# Mutations in a minibinder directed at a DUF45 domain-containing protein

The target was a DUF45 domain-containing protein from *Sphingobacterium*.

Target sequence: MYLEIEGKNYVIHLKTDIDTIYMRKVENDIVHLNVPALFPQENLIHYIQKELPKVIRKKSKKLVFEVYELNIFGRNYPIKLEVDETSYLKNNILYTHPKFLSTKSSIEKLKDSLLLNFLNDSMSMLEEELNIILPEINLKNLKTKYSSICHNKQHITYAKALKEKSKDFITYVVILTVGKFLRYSEDQIYFLLNKHVSDWRHCERIYKYEQQ

Starting binder sequence: MVDFEELSEESRERLGEILEDFFAPYGVSNVRIEENVAIMEYDGERYEVPASGNILRLEIDDKVFFIAIISEDEVVMWAYDEDGDLLEEERKRL

Predicted structure:
């Protein structure tokens, strides 16, 4: 829906999944508004004339800056920018192209990608050590678990929540999950934990507490 | 890669001029670089924006800007809109 009010141009986007009016963008001197589909149209012109200018003034004149760190794996990593469209952790520094930092959504996707890379590396390390082939992995928002083994054993799912945990805790979860997949005894699992996770008893206390 | 505080005085002065030109369309003026801090004016206020290593990041009116010193004689500047789409990318010599 297109409106002209006091010499200014507006495009109205009716949305069924919102309950407040907010500005979507300003493009070519046209203001794009998201409006609840049930919002009374007789009130919309009044809102644009009286309330919207207050919102625009608050939003449009702001300079903000922040410290450049990525919080992942229970740590803050300093960032260095790359001109190549890549991202990687090296020597406790995140090297990344700025496109992956441009929005909150991009940052979350970057964190998920870094977690998946760490999980794949951990799975590959176990494949080499045990001389086996392990299933493919993926990430999901798991509600109550850190991992799940598909009933046909064709893949293993890890929780996205693991990106908030230390690398040691993630490795602990990987070893438990692989041990379950292979039907290892407790002694076989403890052997792998002693080898790969120096403080695995700390990880176990946290894991058991969170699984209550 | 070269941190902001590692720049020569000549390079800092040049970078200030480059950034003033780059940010001028967005309402920023009087840009200068002192050690690892970019000093600038926006909407009648003075800002002191610290760089982190080789990066300067700031938001102006929901646009996100990244400035990277990639060598002693080269800077790259990016501007992104609020949807994460690239608005500008410029490369300049210091």
């Amino acid at each position: 829906m297109y409106l002209e009010i006091e010499g200014k141009n507006y495009v109205i986007h009716l949305k069924t999944d919102i309950d407040t009016i907010y500005m979507r963008k300003v493009e070519n001197d046209i203001v794009h508004l998201n409006v609840p589909a049930l919002f009374p149209q007789e009130n919309l012109i009044h809102y644009i004339q009286k309330e919207l200018p207050k919102v625009i003034r608050k939003k449009s004149k702001k300079l903000v800056f922040e410290v450049y760190e990525l919080n992942i794996f229970g740590r803050n990593y300093p960032i260095k920018l790359e001109v190549d469209e890549t991202s990687y952790l090296k020597n406790n520094i995140l090297y990344t192209h700025p496109k992956f930092l441009s929005t909150k959504s991009s940052i979350e996707k970057l964190k998920d990608s870094l977690l998946l890379n760490f999980l794949n590396d951990s799975m590959s390390m176990l494949e080499e050590e045990l001389n086996i082939i392990l299933p493919e992995i993926n990430l999901k928002n798991l509600k109550t678990k850190y991992s799940s083994i598909c009933h046909n054993k064709q893949h293993i799912t890890y929780a996205k929540a693991l990106k908030e945990k230390s690398k040691d805790f993630i490795t602990y979860v990987v070893i438990l999950t692989v041990g379950k997949f292979l039907r290892y005894s407790e002694d076989q699992i403890y052997f792998l934990l002693n080898k790969h996770v120096s403080d695995w008893r700390h990880c176990e206390r946290i894991y058991k507490y969170e699984q209550q | 890669m070269v941190d902001f505080e590692e720049l020569s005085e000549e390079s800092r002065e040049r970078l200030g001029e480059i950034l003033e030109d780059f940010f001028a369309p967005y309402g920023v003026s009087n840009v200068r670089i002192e050690e690892n801090v970019a000093i600038m004016e926006y909407d009648g206020e003075r800002y002191e924006v610290p760089a982190s290593g080789n990066i300067l990041r700031l938001e102006i009116d929901d646009k996100v800007f990244f400035i990277a010193i990639i060598s002693e004689d080269e800077v790259v500047m990016w501007a992104y809109d609020e949807d994460g789409d690239l608005l500008e990318e410029e490369r300049k010599r210091l």

None of these binders was made or assayed, and all structures and binding effects are predictions.

## Asn54Gln/Asp62Glu/Phe66Pro

Asn54Gln/Asp62Glu/Phe66Pro was predicted to destabilize the complex severely, so the starting design remained the parent sequence. Binder Phe66 had rested on target Leu81, Pro98 and Leu101, Asp62 had paired with target Lys59, and Asn54 had been peripheral. The candidate could not be placed reliably. Proline, which lacks a backbone NH, may have disrupted the fourth strand, although its effect was not isolated.

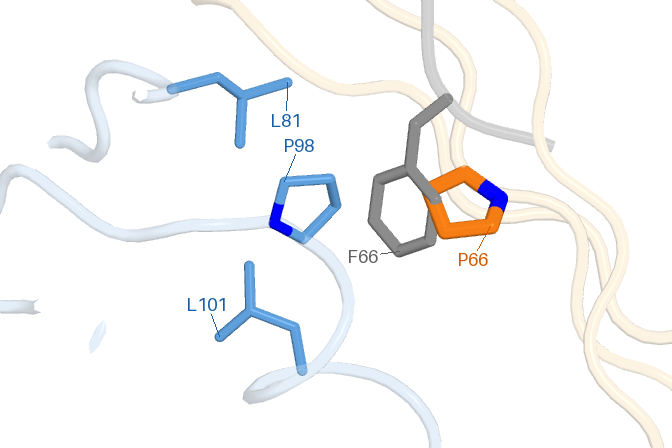
Phe66Pro, with the old side chain in gray, the new in orange, and target Leu81, Pro98 and Leu101 in blue. These views use one predicted model apiece and draw its polar contacts as dashes; some don't hold up in repeat predictions, and the text doesn't count them.

## Glu82Ser

Glu82Ser was computed to be neutral and was not retained. This loop glutamate had only grazed target Arg24, Lys25, Lys59 and Thr103, and serine still brushed the threonine. Despite its basic neighbors, the charge apparently contributed little.

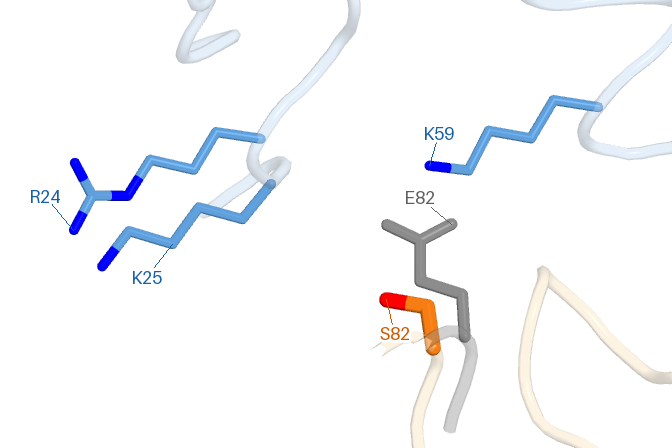
Glu82Ser near target Arg24, Lys25 and Lys59.

## Leu56Val/Arg57Ala/Ile70Met

Leu56Val/Arg57Ala/Ile70Met was predicted to stabilize the complex and became the parent sequence. In the third strand, Ala57 gave up arginine's salt bridge to target Glu66 but stayed against target Tyr68, adding a hydrogen bond from its own backbone. The backbone of binder Pro50 also bonded to that tyrosine, Val56 approached it, and Met70 kept the contact with target Val83. A closer fit around the tyrosine may have outweighed the lost ion pair, but no single mutation could be credited.

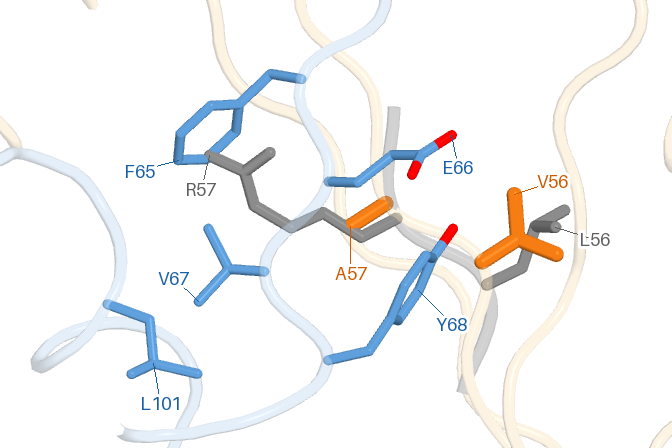
Arg57Ala and Leu56Val beside target Phe65, Glu66, Val67, Tyr68 and Leu101.

## Gly53Thr

Predicted stability was essentially unchanged by Gly53Thr, and the parent sequence was kept. The loop glycine had lacked a steady partner, whereas threonine hydrogen-bonded to the backbone of target Ile79. Binder Ile55 lost its packing against that residue, which may have offset the gain.

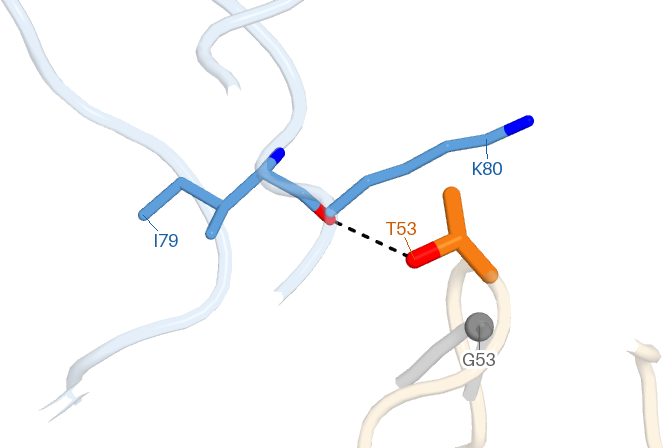
Gly53Thr beside target Ile79 and Lys80.

## Phe66Trp

The Phe66Trp candidate was expected to be a weaker binder and was dropped. Tryptophan still met target Leu81, Pro98 and Leu101 but no longer Ser102, and binder Trp78 parted from target Val83. The larger ring probably fitted this patch less well and disturbed neighboring packing.

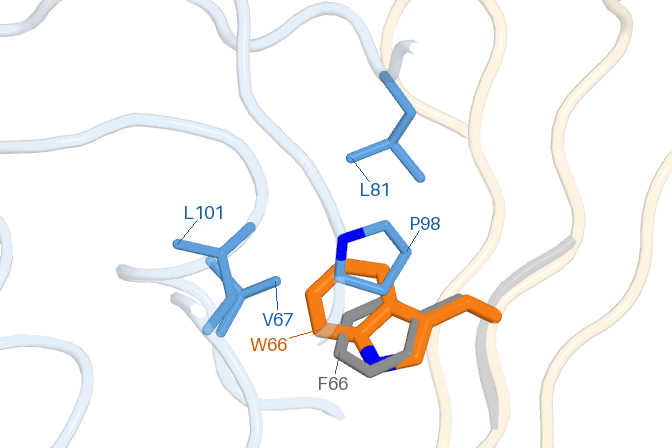
Phe66Trp among target Val67, Leu81, Pro98 and Leu101, with the old binder overlaid on the new pose.

## Tyr42Phe/Leu58Gln/Glu59Gly

Tyr42Phe/Leu58Gln/Glu59Gly made little computed difference and was not adopted. Phe42, in the first strand, gained packing against target Leu63. In the third, Gln58 formed a main-chain hydrogen bond with target Val64, while Gly59 lost the glutamate's faint contacts. The binder shifted, seemingly exchanging contacts for others of similar value.

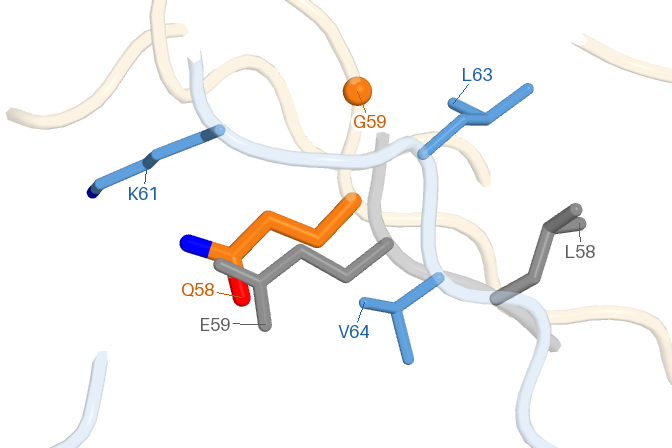
Leu58Gln and Glu59Gly near target Lys61, Leu63 and Val64, with the old binder overlaid on the new pose.

## Val64Tyr

Val64Tyr was computed to be highly unfavorable and was discarded. The binder's valine, in the fourth strand, had lain against target Phe65, and no dependable arrangement emerged with tyrosine. The site may have lacked room for a large ring with a polar tip.

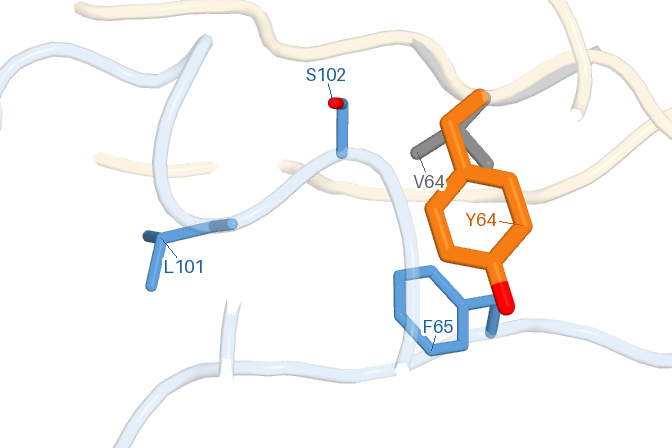
Val64Tyr overlaid on the earlier pose, with target Phe65, Leu101 and Ser102.

## Ala51Thr/Asp61Glu/Arg91Gln

Ala51Thr/Asp61Glu/Arg91Gln was expected to bind about as well as the parent sequence, which stayed in place. Among the loop residues, Thr51 only skimmed target Tyr68, and neither acid at position 61 had a steady partner. Gln91, in the sixth strand, lost a marginal contact with target Val83. These positions appeared peripheral.

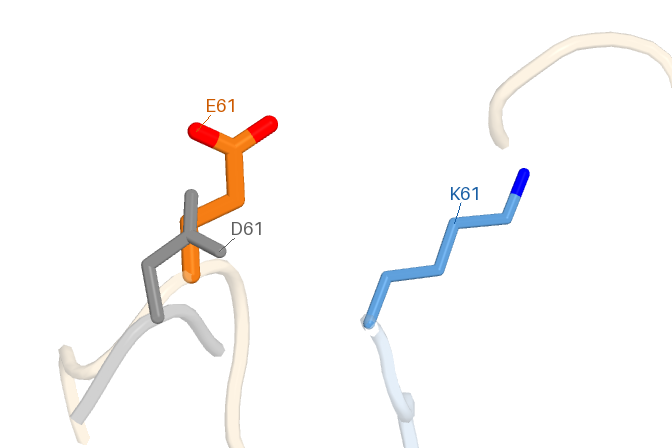
Asp61Glu near target Lys61.

## Leu58Asp

Leu58Asp was predicted to destabilize the complex and was rejected. Leucine had lightly touched target Val64 and Phe65, whereas aspartate packed against the valine and joined it through a main-chain hydrogen bond. However, the binder moved, and its Pro50 and Ile55 lost their contacts with target Tyr68. That loss, or the cost of placing a charge beside nonpolar residues, could explain the result.

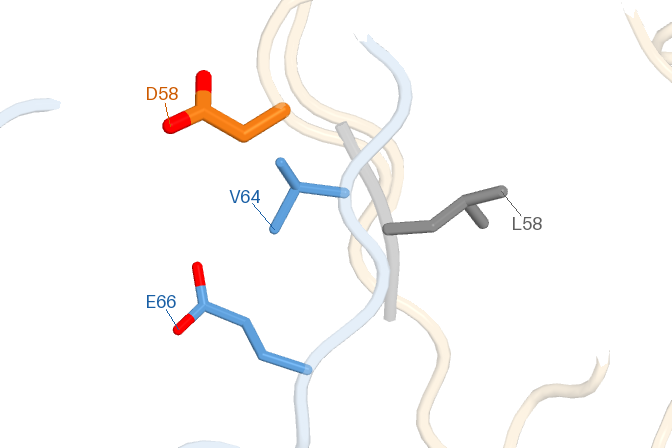
Leu58Asp near target Val64 and Glu66, with the old binder overlaid on the new pose.

## Pro50Lys/Val56Phe/Glu59Val

Pro50Lys/Val56Phe/Glu59Val was computed to be unfavorable and was not kept. Lys50 preserved the backbone hydrogen bond to target Tyr68, and Phe56 touched that ring as lightly as valine had. Val59 replaced glancing contacts with a main-chain bond to target Val64 and packing against target Glu66. These contacts did not account for the decline.

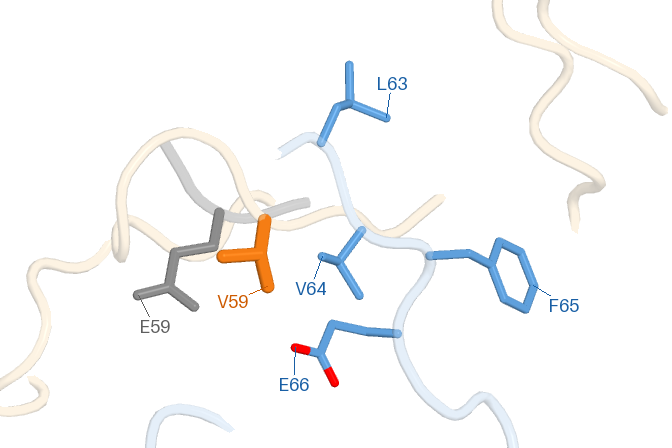
Glu59Val alongside target Leu63, Val64, Phe65 and Glu66.

## Ile55Met

With Ile55Met, the candidate was expected to be a stronger binder, and it became the parent sequence. This third-strand residue still lay against target Tyr68, Ile79 and Leu81, while packing against target Lys80 passed to binder Asn54. Binder Met40 also engaged target Leu63. Flexible, unbranched methionine plausibly followed the hydrophobic surface better than β-branched isoleucine.

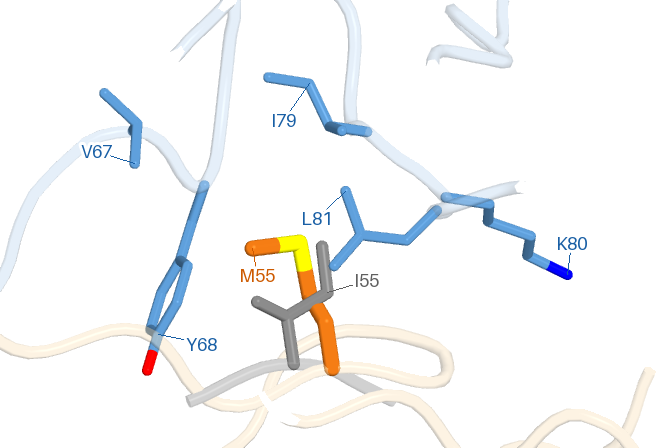
Ile55Met among target Val67, Tyr68, Ile79, Lys80 and Leu81.

## Met1Ser

Met1Ser had no appreciable predicted effect and was not carried forward. The terminal methionine had contacted target Lys80, Glu82 and Tyr95, whereas serine merely grazed the lysine. Chain ends are often mobile, which may explain why that packing seemed dispensable.

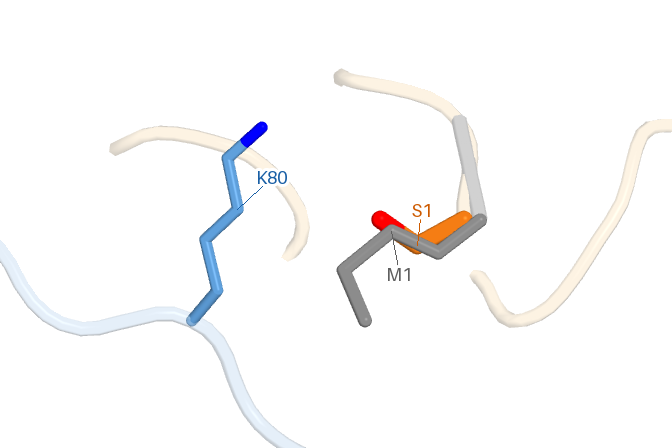
Met1Ser near target Lys80, with the old binder overlaid on the new pose.

## Tyr80Asp

Tyr80Asp was predicted to destabilize the complex greatly and was discarded. From the fifth strand, tyrosine had covered target Pro98, Lys99 and Ser102 and hydrogen-bonded to the lysine's backbone. No credible binding mode was found with aspartate, probably because a short, charged side chain could not replace the ring's packing.

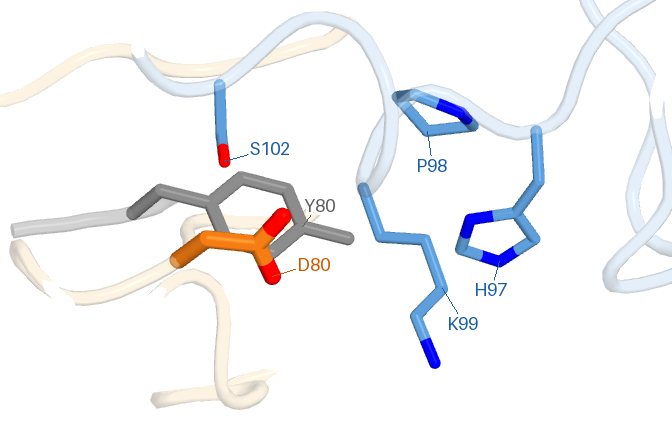
Tyr80Asp overlaid on the earlier pose, with target His97, Pro98, Lys99 and Ser102.

## Met55Tyr/Phe66Val/Gly84Gln

Met55Tyr/Phe66Val/Gly84Gln was expected to be a far weaker binder and was set aside. Binder Met55 and Phe66 had both met target Leu81, with Phe66 also spanning target Val67, Pro98, Leu101 and Ser102. Loop residue Gly84 had scarcely reached the target. The candidate's placement was uncertain, and crowding at position 55 or a cavity at 66 could each have contributed.

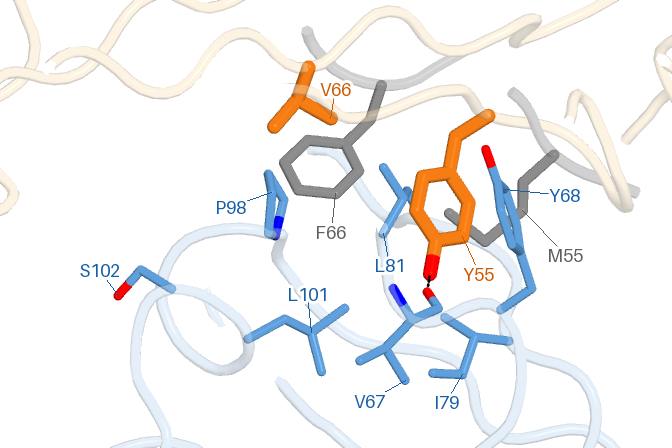
Met55Tyr and Phe66Val with target Val67, Tyr68, Ile79, Leu81, Pro98, Leu101 and Ser102.

## Pro50Ile/Met55Leu/Gly84Lys

Pro50Ile/Met55Leu/Gly84Lys was computed to be strongly unfavorable, leaving the parent sequence unchanged. Binder Pro50 and Met55 had both engaged target Tyr68, and Gly84 had brushed target Ser102 and Thr103. Without a trustworthy model of the new complex, altered packing at the tyrosine could not be distinguished from the cost of replacing a loop glycine.

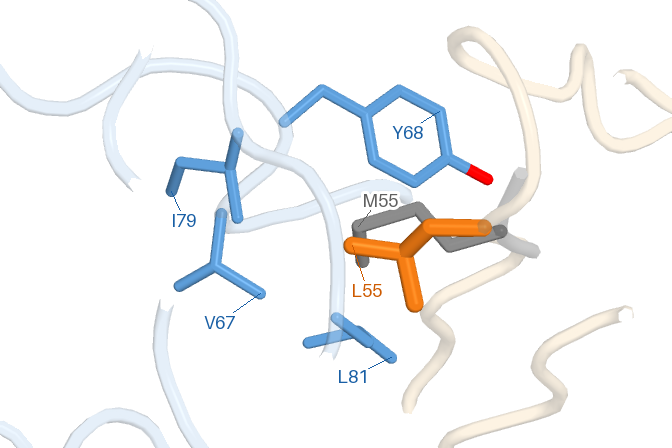
Met55Leu overlaid on the earlier pose, with target Val67, Tyr68, Ile79 and Leu81.

## Met55Leu

Alone, Met55Leu was predicted to destabilize the complex, though less than the triple mutation, and was rejected. Leucine kept methionine's contacts with target Tyr68, Ile79 and Leu81, but binder Phe66 lost target Val67. Since leucine and isoleucine both fell short of methionine, shape seemed to matter beyond hydrophobicity.

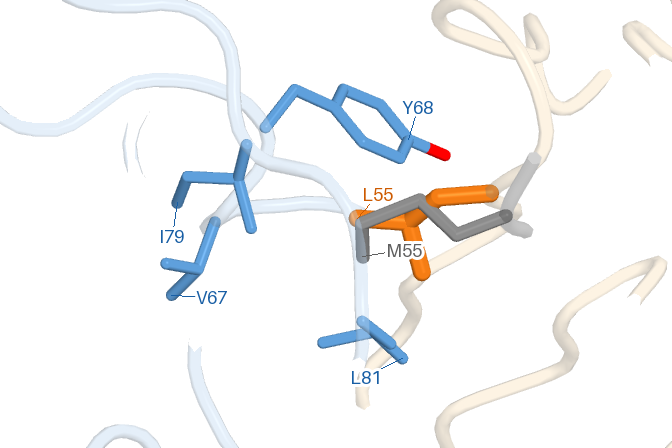
Met55Leu among target Val67, Tyr68, Ile79 and Leu81.

## Ile60Phe

Ile60Phe left computed stability about the same and was not retained. Both side chains reached from the third strand to target Leu63, suggesting that this contact tolerated extra bulk without benefiting from it.

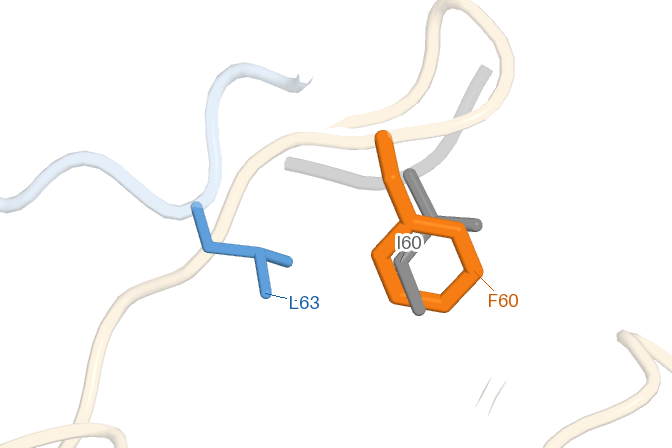
Ile60Phe beside target Leu63, with the old binder overlaid on the new pose.

## Gly53Thr/Ile67Val/Tyr80Phe

Gly53Thr/Ile67Val/Tyr80Phe was computed to be favorable and was adopted. Unlike glycine, Thr53 bonded to the backbone of target Ile79 and packed against target Ile79 and Lys80. Val67, like isoleucine, only grazed target Leu81. Phe80 lost the hydrogen bond to target Lys99 yet still covered target Pro98, Lys99 and Ser102, suggesting that the ring mattered more than the hydroxyl. Gly53Thr had been neutral alone in an earlier parent sequence, so the source of the gain remained unresolved.

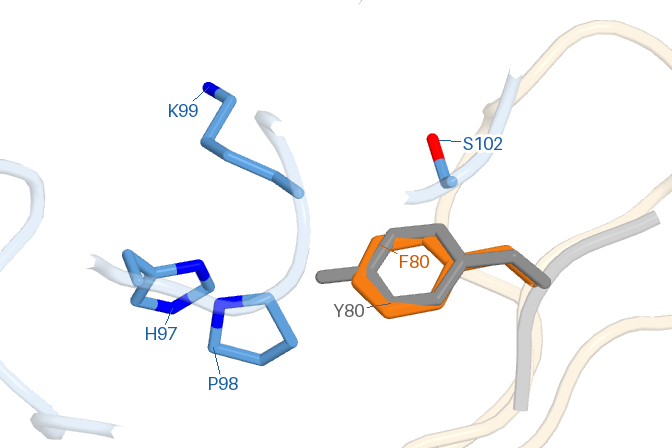
Tyr80Phe beside target His97, Pro98, Lys99 and Ser102.

## Gly53Thr/Ile55Met/Leu56Val/Arg57Ala/Ile67Val/Ile70Met/Tyr80Phe

The best design combined these mutations. Its interface was modelled with confidence, and it was expected to be a far stronger binder than the starting design.

Final binder sequence: MVDFEELSEESRERLGEILEDFFAPYGVSNVRIEENVAIMEYDGERYEVPASTNMVALEIDDKVFFVAIMSEDEVVMWAFDEDGDLLEEERKRL

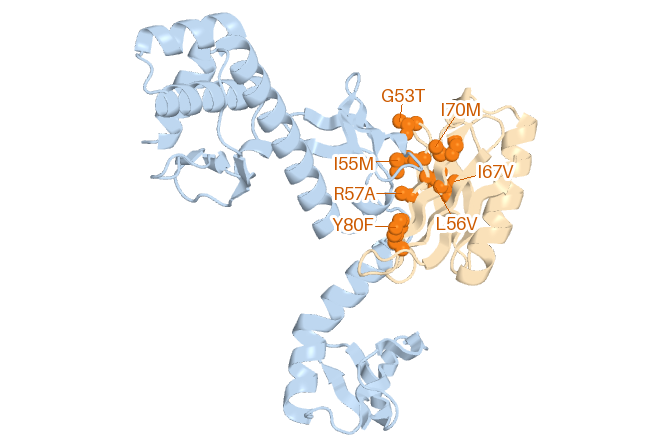
The final complex, with the target in pale blue, the binder in pale orange, and side chains that differ from the start as orange spheres.

Overall, the predictions favored a largely hydrophobic binder face, supported by hydrogen bonds involving the backbone. At binder position 55, methionine suited target Tyr68, Ile79 and Leu81 better than isoleucine or leucine, and it was the only improvement traced to a single mutation. Position 66 favored phenylalanine against target Leu81, Pro98 and Leu101, and position 80 an aromatic ring over target Pro98, Lys99 and Ser102. A compact valine at binder position 64 suited target Phe65. In the final model, binder Pro50 and Ala57 held target Tyr68 through packing and backbone hydrogen bonds, while binder residues including Met40, Leu58 and Ile60 surrounded target Leu63.

The predictions disfavored aspartate at binder positions 58 and 80, tyrosine at 64 and tryptophan at 66. Proline or valine at 66, tyrosine at 55 and replacements of Pro50 were also suspect, although they appeared only in combinations. Changes at binder positions 1, 51, 61, 82 and 91 made little difference, and an added hydrogen bond did not by itself ensure stronger predicted binding.